Target, ApaG domain-containing protein from Dinophyceae: MRGVEVTASCVYMPEHQAGWSYSISMRLVGTAAERGFKSCQLKSRKWAIKVEGEPEEIVRGEGVIGFFPILEDGGWRLNRESDPHGQYDAPQGHQAGHFRYQSCSGRSRSTRGTFGGELQMFPGTIQRPEGEPFWVRLEPFRLYVTDFHF

Starting antibody Fv, with heavy (H:) and light (L:) chains each numbered sequentially: VH: EVQLVESGGALVQPGRSLRLSCAASGFDFDWLAMHWVRQAPGKGLEWVSGITRTGRDTGYADSVKGRFTISRDNAKNSLYLQVNSLRAEDTALYYCVKPLNNPDFDTLGLQILAYWGQGTLVTVSS VL: DIVMTQFPLSLPVTPGEPASISCRSSQSLNILPFYIYLDWYLQKPGQSPQLLIYLVSFRASGVPDRFSGSGSGTDFTLKISRVEAEDVGVYYCMQSLSPPTFGQGTRLEIK

Computed backbone of the complex, before any changes:
Amino acid sequence: MRGVEVTASCVYMPEHQAGWSYSISMRLVGTAAERGFKSCQLKSRKWAIKVEGEPEEIVRGEGVIGFFPILEDGGWRLNRESDPHGQYDAPQGHQAGHFRYQSCSGRSRSTRGTFGGELQMFPGTIQRPEGEPFWVRLEPFRLYVTDFHF
Amino acid sequence: EVQLVESGGALVQPGRSLRLSCAASGFDFDWLAMHWVRQAPGKGLEWVSGITRTGRDTGYADSVKGRFTISRDNAKNSLYLQVNSLRAEDTALYYCVKPLNNPDFDTLGLQILAYWGQGTLVTVSS
Amino acid sequence: DIVMTQFPLSLPVTPGEPASISCRSSQSLNILPFYIYLDWYLQKPGQSPQLLIYLVSFRASGVPDRFSGSGSGTDFTLKISRVEAEDVGVYYCMQSLSPPTFGQGTRLEIK
Repeated sequence: MRGVEVTASCVYMPEHQAGWSYSISMRLVGTAAERGFKSCQLKSRKWAIKVEGEPEEIVRGEGVIGFFPILEDGGWRLNRESDPHGQYDAPQGHQAGHFRYQSCSGRSRSTRGTFGGELQMFPGTIQRPEGEPFWVRLEPFRLYVTDFHF
Repeated sequence: EVQLVESGGALVQPGRSLRLSCAASGFDFDWLAMHWVRQAPGKGLEWVSGITRTGRDTGYADSVKGRFTISRDNAKNSLYLQVNSLRAEDTALYYCVKPLNNPDFDTLGLQILAYWGQGTLVTVSS
Repeated sequence: DIVMTQFPLSLPVTPGEPASISCRSSQSLNILPFYIYLDWYLQKPGQSPQLLIYLVSFRASGVPDRFSGSGSGTDFTLKISRVEAEDVGVYYCMQSLSPPTFGQGTRLEIK
């Protein structure tokens, strides 16, 4: 949406405190002219997980696992705002490919559910925006264990 | 600047109880899970317990399950460990630990244990 | 629980020489597609542990580039390209899939 491609996958980890672990990948697609911006920076996320037999859990917060990546053609980069605590040895300059991160839902008792949500992006950077912020939707996808042979 | 200051360690007899505290500052305490890790004198590191950002879930090492209780008070930026029925093998320096990562959900999974306090010493001897 | 085993337990090195520390997990840590939750710590004498490397190969803030990590599956390695006197201490690996468990430690000493 708006030239930001977001893809996700999940793994159920019943023996671990992680429960449903998910992996998120994002990049720019198309041209700057088609998007209306050259780069954009992730500001916040809203994720929703609905596991069968449990209330839907919605979380909102800034960044993703402490990162505020800037997406650009062919890759991504971090700046001082992208690691505000300076706790990571942030890579300098352009990094090719997708920005990727992993997180988890915590313990869960069900093997079925859905995961989805939205990412808030700023054209340009958060401190020097080049347009109005926009939301990129991750279409809800099913969480399930890949096999039944009980 | 991240600061974690542990207190409450003491010399006690077996079977007694203590309450360990950790005062946290320099970060948004209520945004992160928190952990206790211990180190017996001259020995390695053992994760003891963790508590989610809101306290909705807790985890314990098998060695302390049923005897130790982790809690937090987000209004006071404080982490606690109630250590009951203490045994000689619980003798250790107890570290308060802040993770690196801010999880999307309120969870203990996939934690990178980044910042450690100075520790508070618990000695259990007869 | 996942058992972490380190080799060697004691590592005397000459200053300026490379060092290598191995860590093996009792089961594969390759569960998720992008990152492996295997971290390295250094505990200098009389100090608290400090995070050195996280997610196999990323250096923590302020860690010199002579430290590097690698590995996958069950086998992981921390390398120091040129050991300095300040590198003395005990190195631990840790997995954090859940619950966290540490290796038994590798004591690095200047020879």

All structures and effects were computed rather than measured by experiment.

## Step 1: H:Phe105Trp + L:Tyr54Asp

With H:Phe105Trp + L:Tyr54Asp, predicted binding was essentially unchanged, and the starting design was retained. In CDR-H3, H:Phe105 lay against a largely hydrophobic patch including target Tyr22, Trp47, Ile49, Val59 and Phe115 (unprefixed residues are the target's). In a shifted pose, the larger tryptophan hydrogen-bonded to Tyr22 and reached Val51 and Leu143, but left Trp47 and Val59. Framework L:Asp54 gained a salt bridge to Arg80.

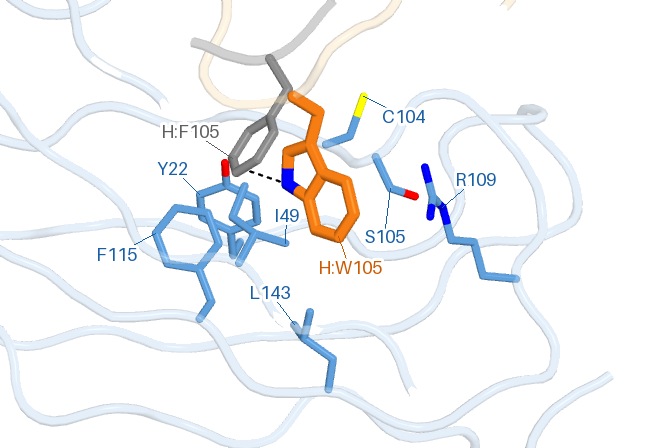
H:Phe105Trp near Tyr22, Ile49 and Phe115, with the old side chain gray, the new one orange and target residues blue. Each close-up shows one of several predicted models, with close polar atoms joined by dashes; the description keeps to bonds found in a majority of the models.

## Step 2: L:Tyr37Leu

L:Tyr37Leu was predicted to diminish binding. The CDR-L1 tyrosine had hydrogen-bonded to the backbone of Gln102, in a target strand. Leucine, shorter and lacking a hydroxyl, made no stable contact, which probably explains the loss.

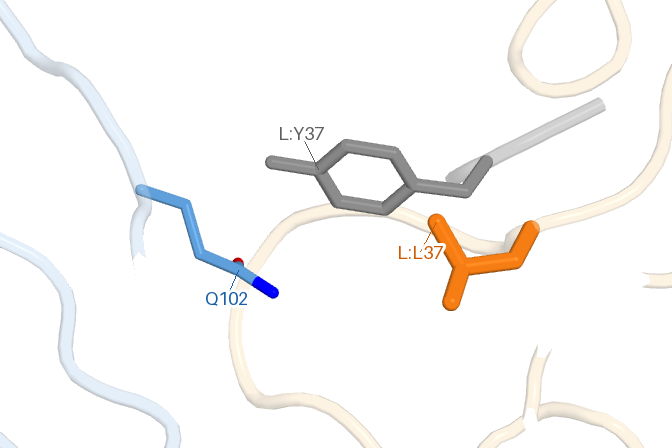
L:Tyr37Leu beside Gln102.

## Step 3: H:Asp104Asn + H:Leu108Thr + L:Tyr37Gly

Predicted binding was far weaker with H:Asp104Asn + H:Leu108Thr + L:Tyr37Gly. The variant could not be placed reliably on the target. H:Asp104 had formed a salt bridge with Arg45 and hydrogen bonds with Tyr22, Trp47 and Tyr101, whereas H:Leu108 only grazed Gln17. Removing both the aspartate's charge and the L:Tyr37 side chain plausibly cost two anchors at once.

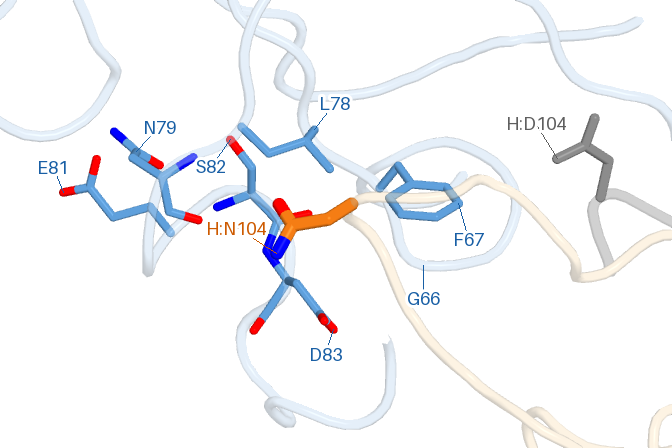
H:Asp104Asn, with the variant superposed on the earlier pose and Gly66, Phe67 and Leu78 shown.

## Step 4: L:Ala60Tyr

L:Ala60Tyr was computed to be favorable and was carried forward. Both residues at this CDR-L2 position merely brushed Asp89. Elsewhere, H:Asp104 gained a hydrogen bond to the Ile65 backbone, and the H:Pro103 backbone lost one to Arg45. These contacts offered no clear explanation for the gain.

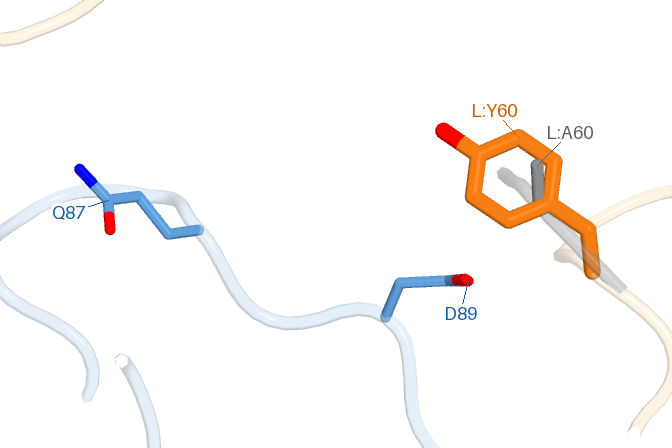
L:Ala60Tyr near Gln87 and Asp89.

## Step 5: L:Ile31Met

L:Ile31Met gave weaker predicted binding than the best design so far. In CDR-L1, the branched isoleucine had rested on Met13, while the longer, more flexible methionine met Ala18 instead. The pose shifted, and H:Asp104 lost some contact with Arg45 and Ile65. Isoleucine may simply have fitted this target loop better.

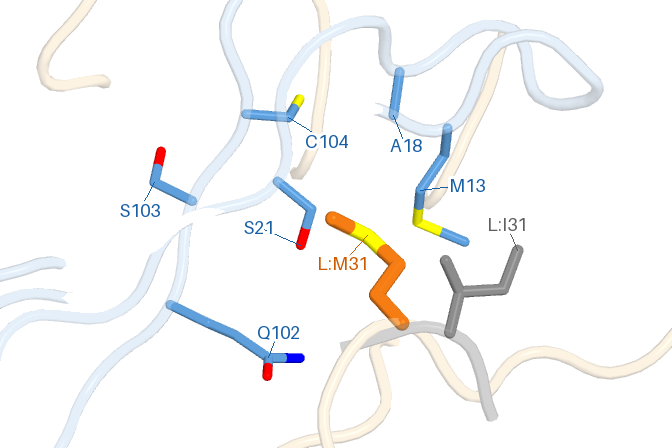
L:Ile31Met near Met13 and Ala18, with the old binder superposed on the new pose.

## Step 6: H:Thr107Phe + L:Leu32Met + L:Leu97Thr

H:Thr107Phe + L:Leu32Met + L:Leu97Thr was computed to be strongly unfavorable. H:Thr107 had lain along Cys104, Ser105 and Gly106; the bulkier phenylalanine left Ser105 and extended to Gln17 and Ala18. L:Met32 exchanged Val11 for Ser103, and L:Thr97 in CDR-L3 traded packing on Met13 for a backbone hydrogen bond to His16. The pose moved, and the lost nonpolar contacts may have contributed.

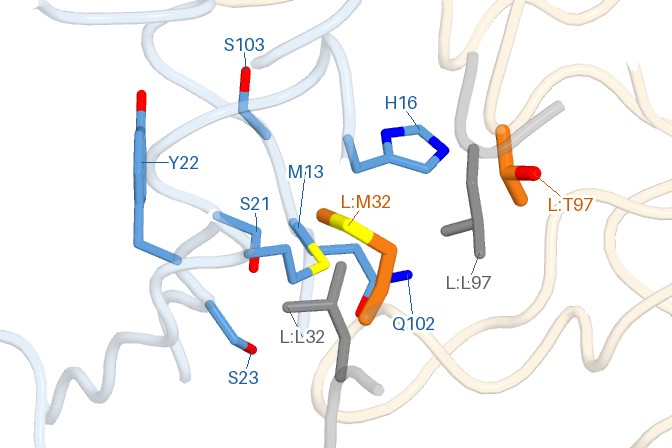
L:Leu32Met + L:Leu97Thr near Met13, His16, Ser21 and Gln102.

## Step 7: L:Phe34Ser

Predicted binding weakened with L:Phe34Ser. The CDR-L1 phenylalanine had covered Ser23, Ser25, Arg100 and Gln102. Serine hydrogen-bonded to Gln102 but touched none of the others, and neighboring L:Tyr35 lost hydrogen bonds to Arg100 and Gln102. The ring probably both covered the strand surface and positioned the binder loop.

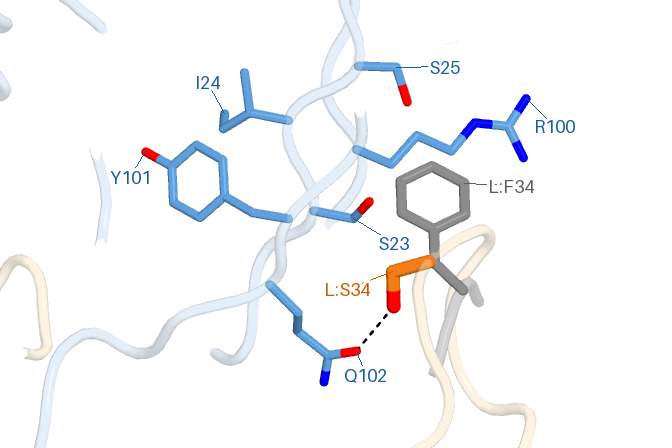
L:Phe34Ser near Ser23, Ser25, Arg100 and Gln102.

## Step 8: H:Arg56His + L:Leu32Ile

H:Arg56His + L:Leu32Ile was predicted to diminish binding sharply. In CDR-H2, H:Arg56 had formed a salt bridge with Glu57, whereas the shorter, mostly neutral histidine found no lasting partner. L:Ile32 kept Ser21 and Gln102 but touched Met13 instead of Val11. The lost charge pair was a plausible cause, although neither change was tested alone.

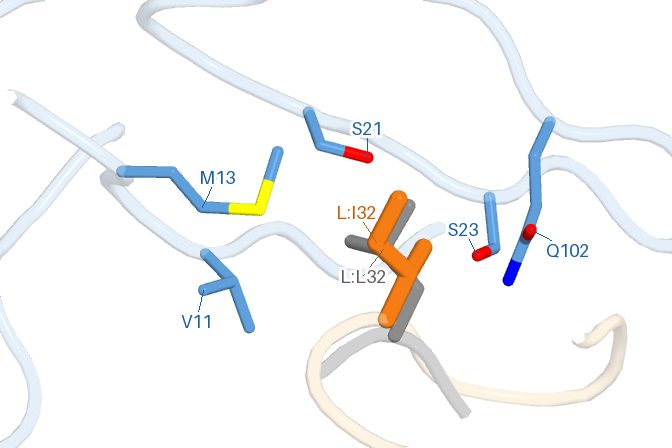
L:Leu32Ile near Val11, Met13, Ser21 and Gln102.

## Step 9: H:Phe105Trp + L:Tyr60Gln + L:Ser98His

H:Phe105Trp + L:Tyr60Gln + L:Ser98His was computed to be unfavorable. Tryptophan again left Trp47 and Val59 for Val51 and Leu143 in a shifted pose, now without hydrogen-bonding to Tyr22. L:His98 in CDR-L3 gained contact with Gln17, while L:Gln60 stayed peripheral. Since step 1 tolerated tryptophan, removal of the favorable L:Tyr60 may have contributed.

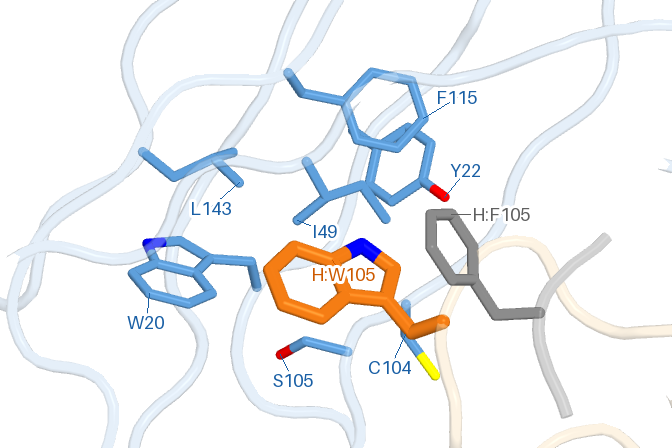
H:Phe105Trp near Tyr22, Ile49, Phe115 and Leu143.

## Step 10: H:Leu100Val + H:Phe105Leu + L:Gln27Arg

Predicted binding was much weaker with H:Leu100Val + H:Phe105Leu + L:Gln27Arg. H:Val100 settled against Gln87 and Tyr88, and L:Arg27 gained a salt bridge to Glu15. However, H:Leu105 held none of the phenylalanine's contacts, suggesting that the hydrophobic patch needed a large aromatic ring.

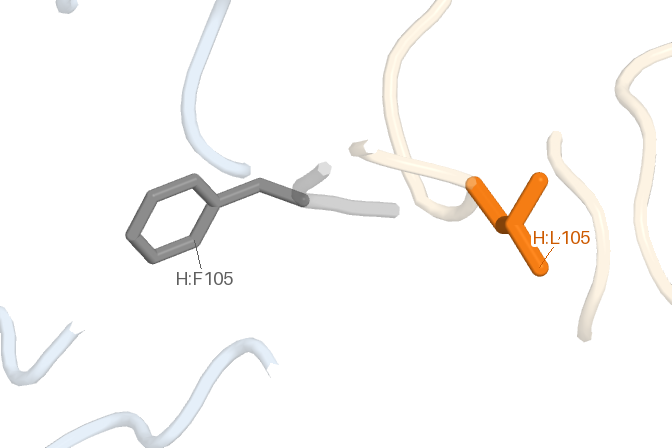
H:Phe105Leu, with the old binder superposed on the new pose and no target residue near enough to show.

## Step 11: H:Asp104His + L:Tyr35His + L:Ser98His

H:Asp104His + L:Tyr35His + L:Ser98His was computed to be highly unfavorable. In a shifted pose, H:His104 met Ser103 and Cys104, abandoning Arg45, Tyr22, Trp47 and Tyr101. L:His35 retained Gln102 but lost Arg100, and L:His98 touched Gln17. As in step 3, the result was consistent with a need for a carboxylate at H:104, without isolating that effect.

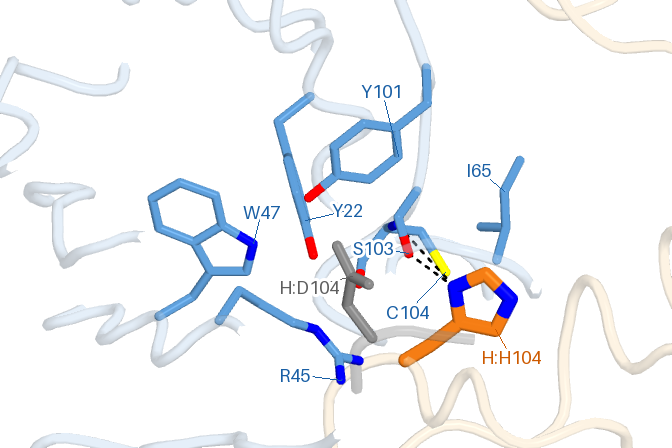
H:Asp104His near Tyr22, Arg45, Trp47, Tyr101 and Ser103.

## Step 12: H:Asn101Ser + H:Gly109Leu

H:Asn101Ser + H:Gly109Leu was predicted to boost binding, and the variant became the best design so far. Both CDR-H3 positions had made only glancing contact. The small serine fitted against Ile65 and hydrogen-bonded to the Gly66 backbone, while leucine added nonpolar surface against Gln17 and Cys104. As the pose shifted, H:Arg53 paired with Glu57 and H:Arg56 with Glu54. H:Asp104 lost the same Arg45 and Ile65 contacts as in step 5, so those appeared dispensable.

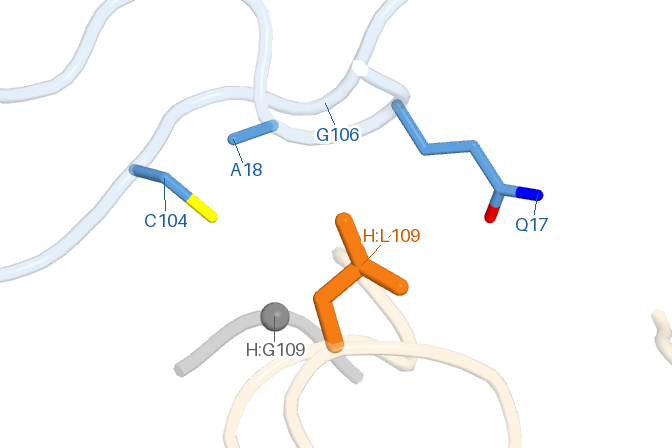
H:Gly109Leu near Gln17, Ala18 and Cys104.

## Step 13: L:Pro33Lys + L:Phe34Tyr + L:Ser98Leu

Predicted binding was stronger with L:Pro33Lys + L:Phe34Tyr + L:Ser98Leu, and all three changes were kept. L:Lys33 formed a backbone hydrogen bond to Gln102, where proline had made only slight contact. L:Tyr34 preserved the ring's contacts with Ser23, Arg100 and Gln102, and L:Leu98 added a backbone hydrogen bond to Gln17. With both new bonds made by the main chain, the gain may have reflected loop conformation more than side-chain chemistry.

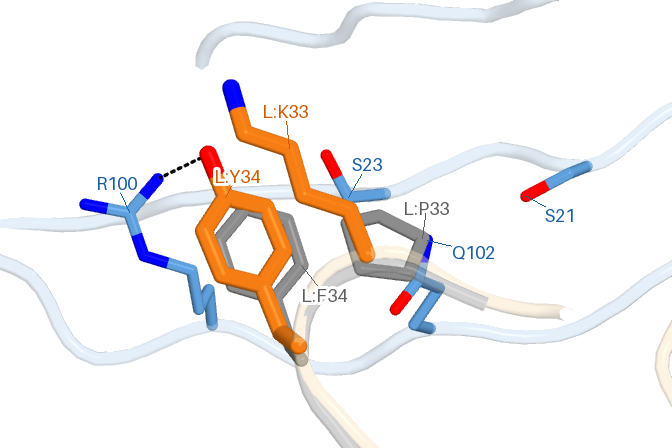
L:Pro33Lys + L:Phe34Tyr near Ser23, Arg100 and Gln102.

## Step 14: H:Arg56Tyr + H:Leu109Trp + L:Tyr60Ile

H:Arg56Tyr + H:Leu109Trp + L:Tyr60Ile was computed to be unfavorable. The uncharged H:Tyr56 lost the Glu54 salt bridge, and H:Trp109 kept Gln17 but exchanged Cys104 for Ala18. L:Ile60 had no persistent contact, and adjacent L:Ser61 lost its hydrogen bonds to Gly86 and Gln87. Any of these losses could have mattered.

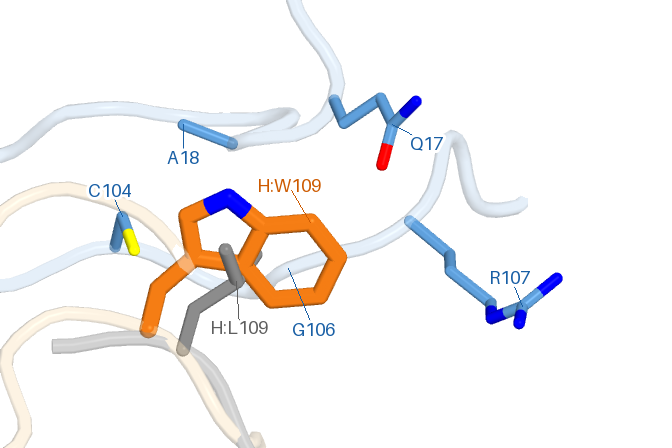
H:Leu109Trp near Gln17, Ala18 and Cys104.

## Step 15: H:Leu109Phe + L:Leu32Asn

H:Leu109Phe + L:Leu32Asn was predicted to diminish binding. Phenylalanine added Ala18 and Gly106 to the leucine's contacts, and L:Asn32 hydrogen-bonded to Ser21 and Gln102 but no longer packed against Ser21. The backbone bonds of L:Lys33 and L:Leu98 disappeared, suggesting that the new contacts came at the expense of light-chain fit.

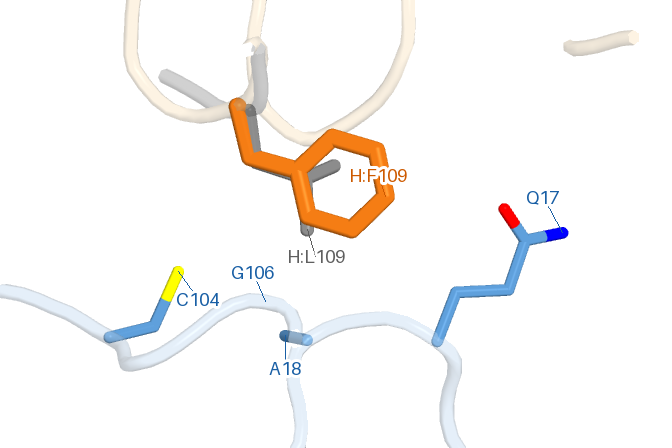
H:Leu109Phe near Gln17, Ala18, Cys104 and Gly106.

## Final design and target preferences

The best design overall came from step 13 and carried H:Asn101Ser + H:Gly109Leu + L:Pro33Lys + L:Phe34Tyr + L:Ala60Tyr + L:Ser98Leu. Its interface was modelled with confidence, and predicted binding was far stronger than at the start.

Final sequence: VH: EVQLVESGGALVQPGRSLRLSCAASGFDFDWLAMHWVRQAPGKGLEWVSGITRTGRDTGYADSVKGRFTISRDNAKNSLYLQVNSLRAEDTALYYCVKPLSNPDFDTLLLQILAYWGQGTLVTVSS VL: DIVMTQFPLSLPVTPGEPASISCRSSQSLNILKYYIYLDWYLQKPGQSPQLLIYLVSFRYSGVPDRFSGSGSGTDFTLKISRVEAEDVGVYYCMQSLLPPTFGQGTRLEIK

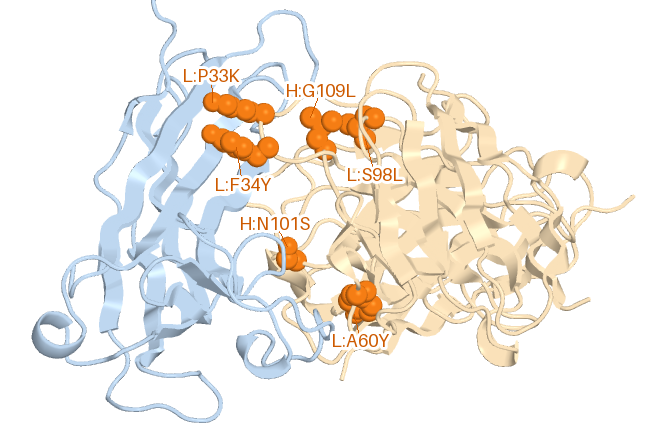
The final complex, with the target pale blue, the binder pale orange and side chains differing from the start as orange spheres.

In the heavy chain, the predictions favored aspartate at H:104, facing Arg45, Tyr22, Trp47 and Tyr101, and an aromatic ring at H:105 against Tyr22, Ile49 and Phe115. They also favored arginine at H:56 near Glu54 and Glu57, and the combination of a small polar residue at H:101 with leucine at H:109. These preferences all rested on combined changes.

In the light chain, single changes supported isoleucine at L:31, an aromatic ring at L:34, tyrosine at L:37 for its bond to the Gln102 backbone, and tyrosine at L:60 despite its marginal contact. L:Tyr35 also held the Arg100–Gln102 strand, and L:Lys33 and L:Leu98 were favored as a group with L:Tyr34.

The predictions argued against removing the charges at H:56 and H:104 or shrinking the aromatics at H:105, L:34 and L:37. More tentatively, they disfavored replacing L:Leu32 or placing bulky rings at H:107 and H:109, since those changes occurred only alongside others.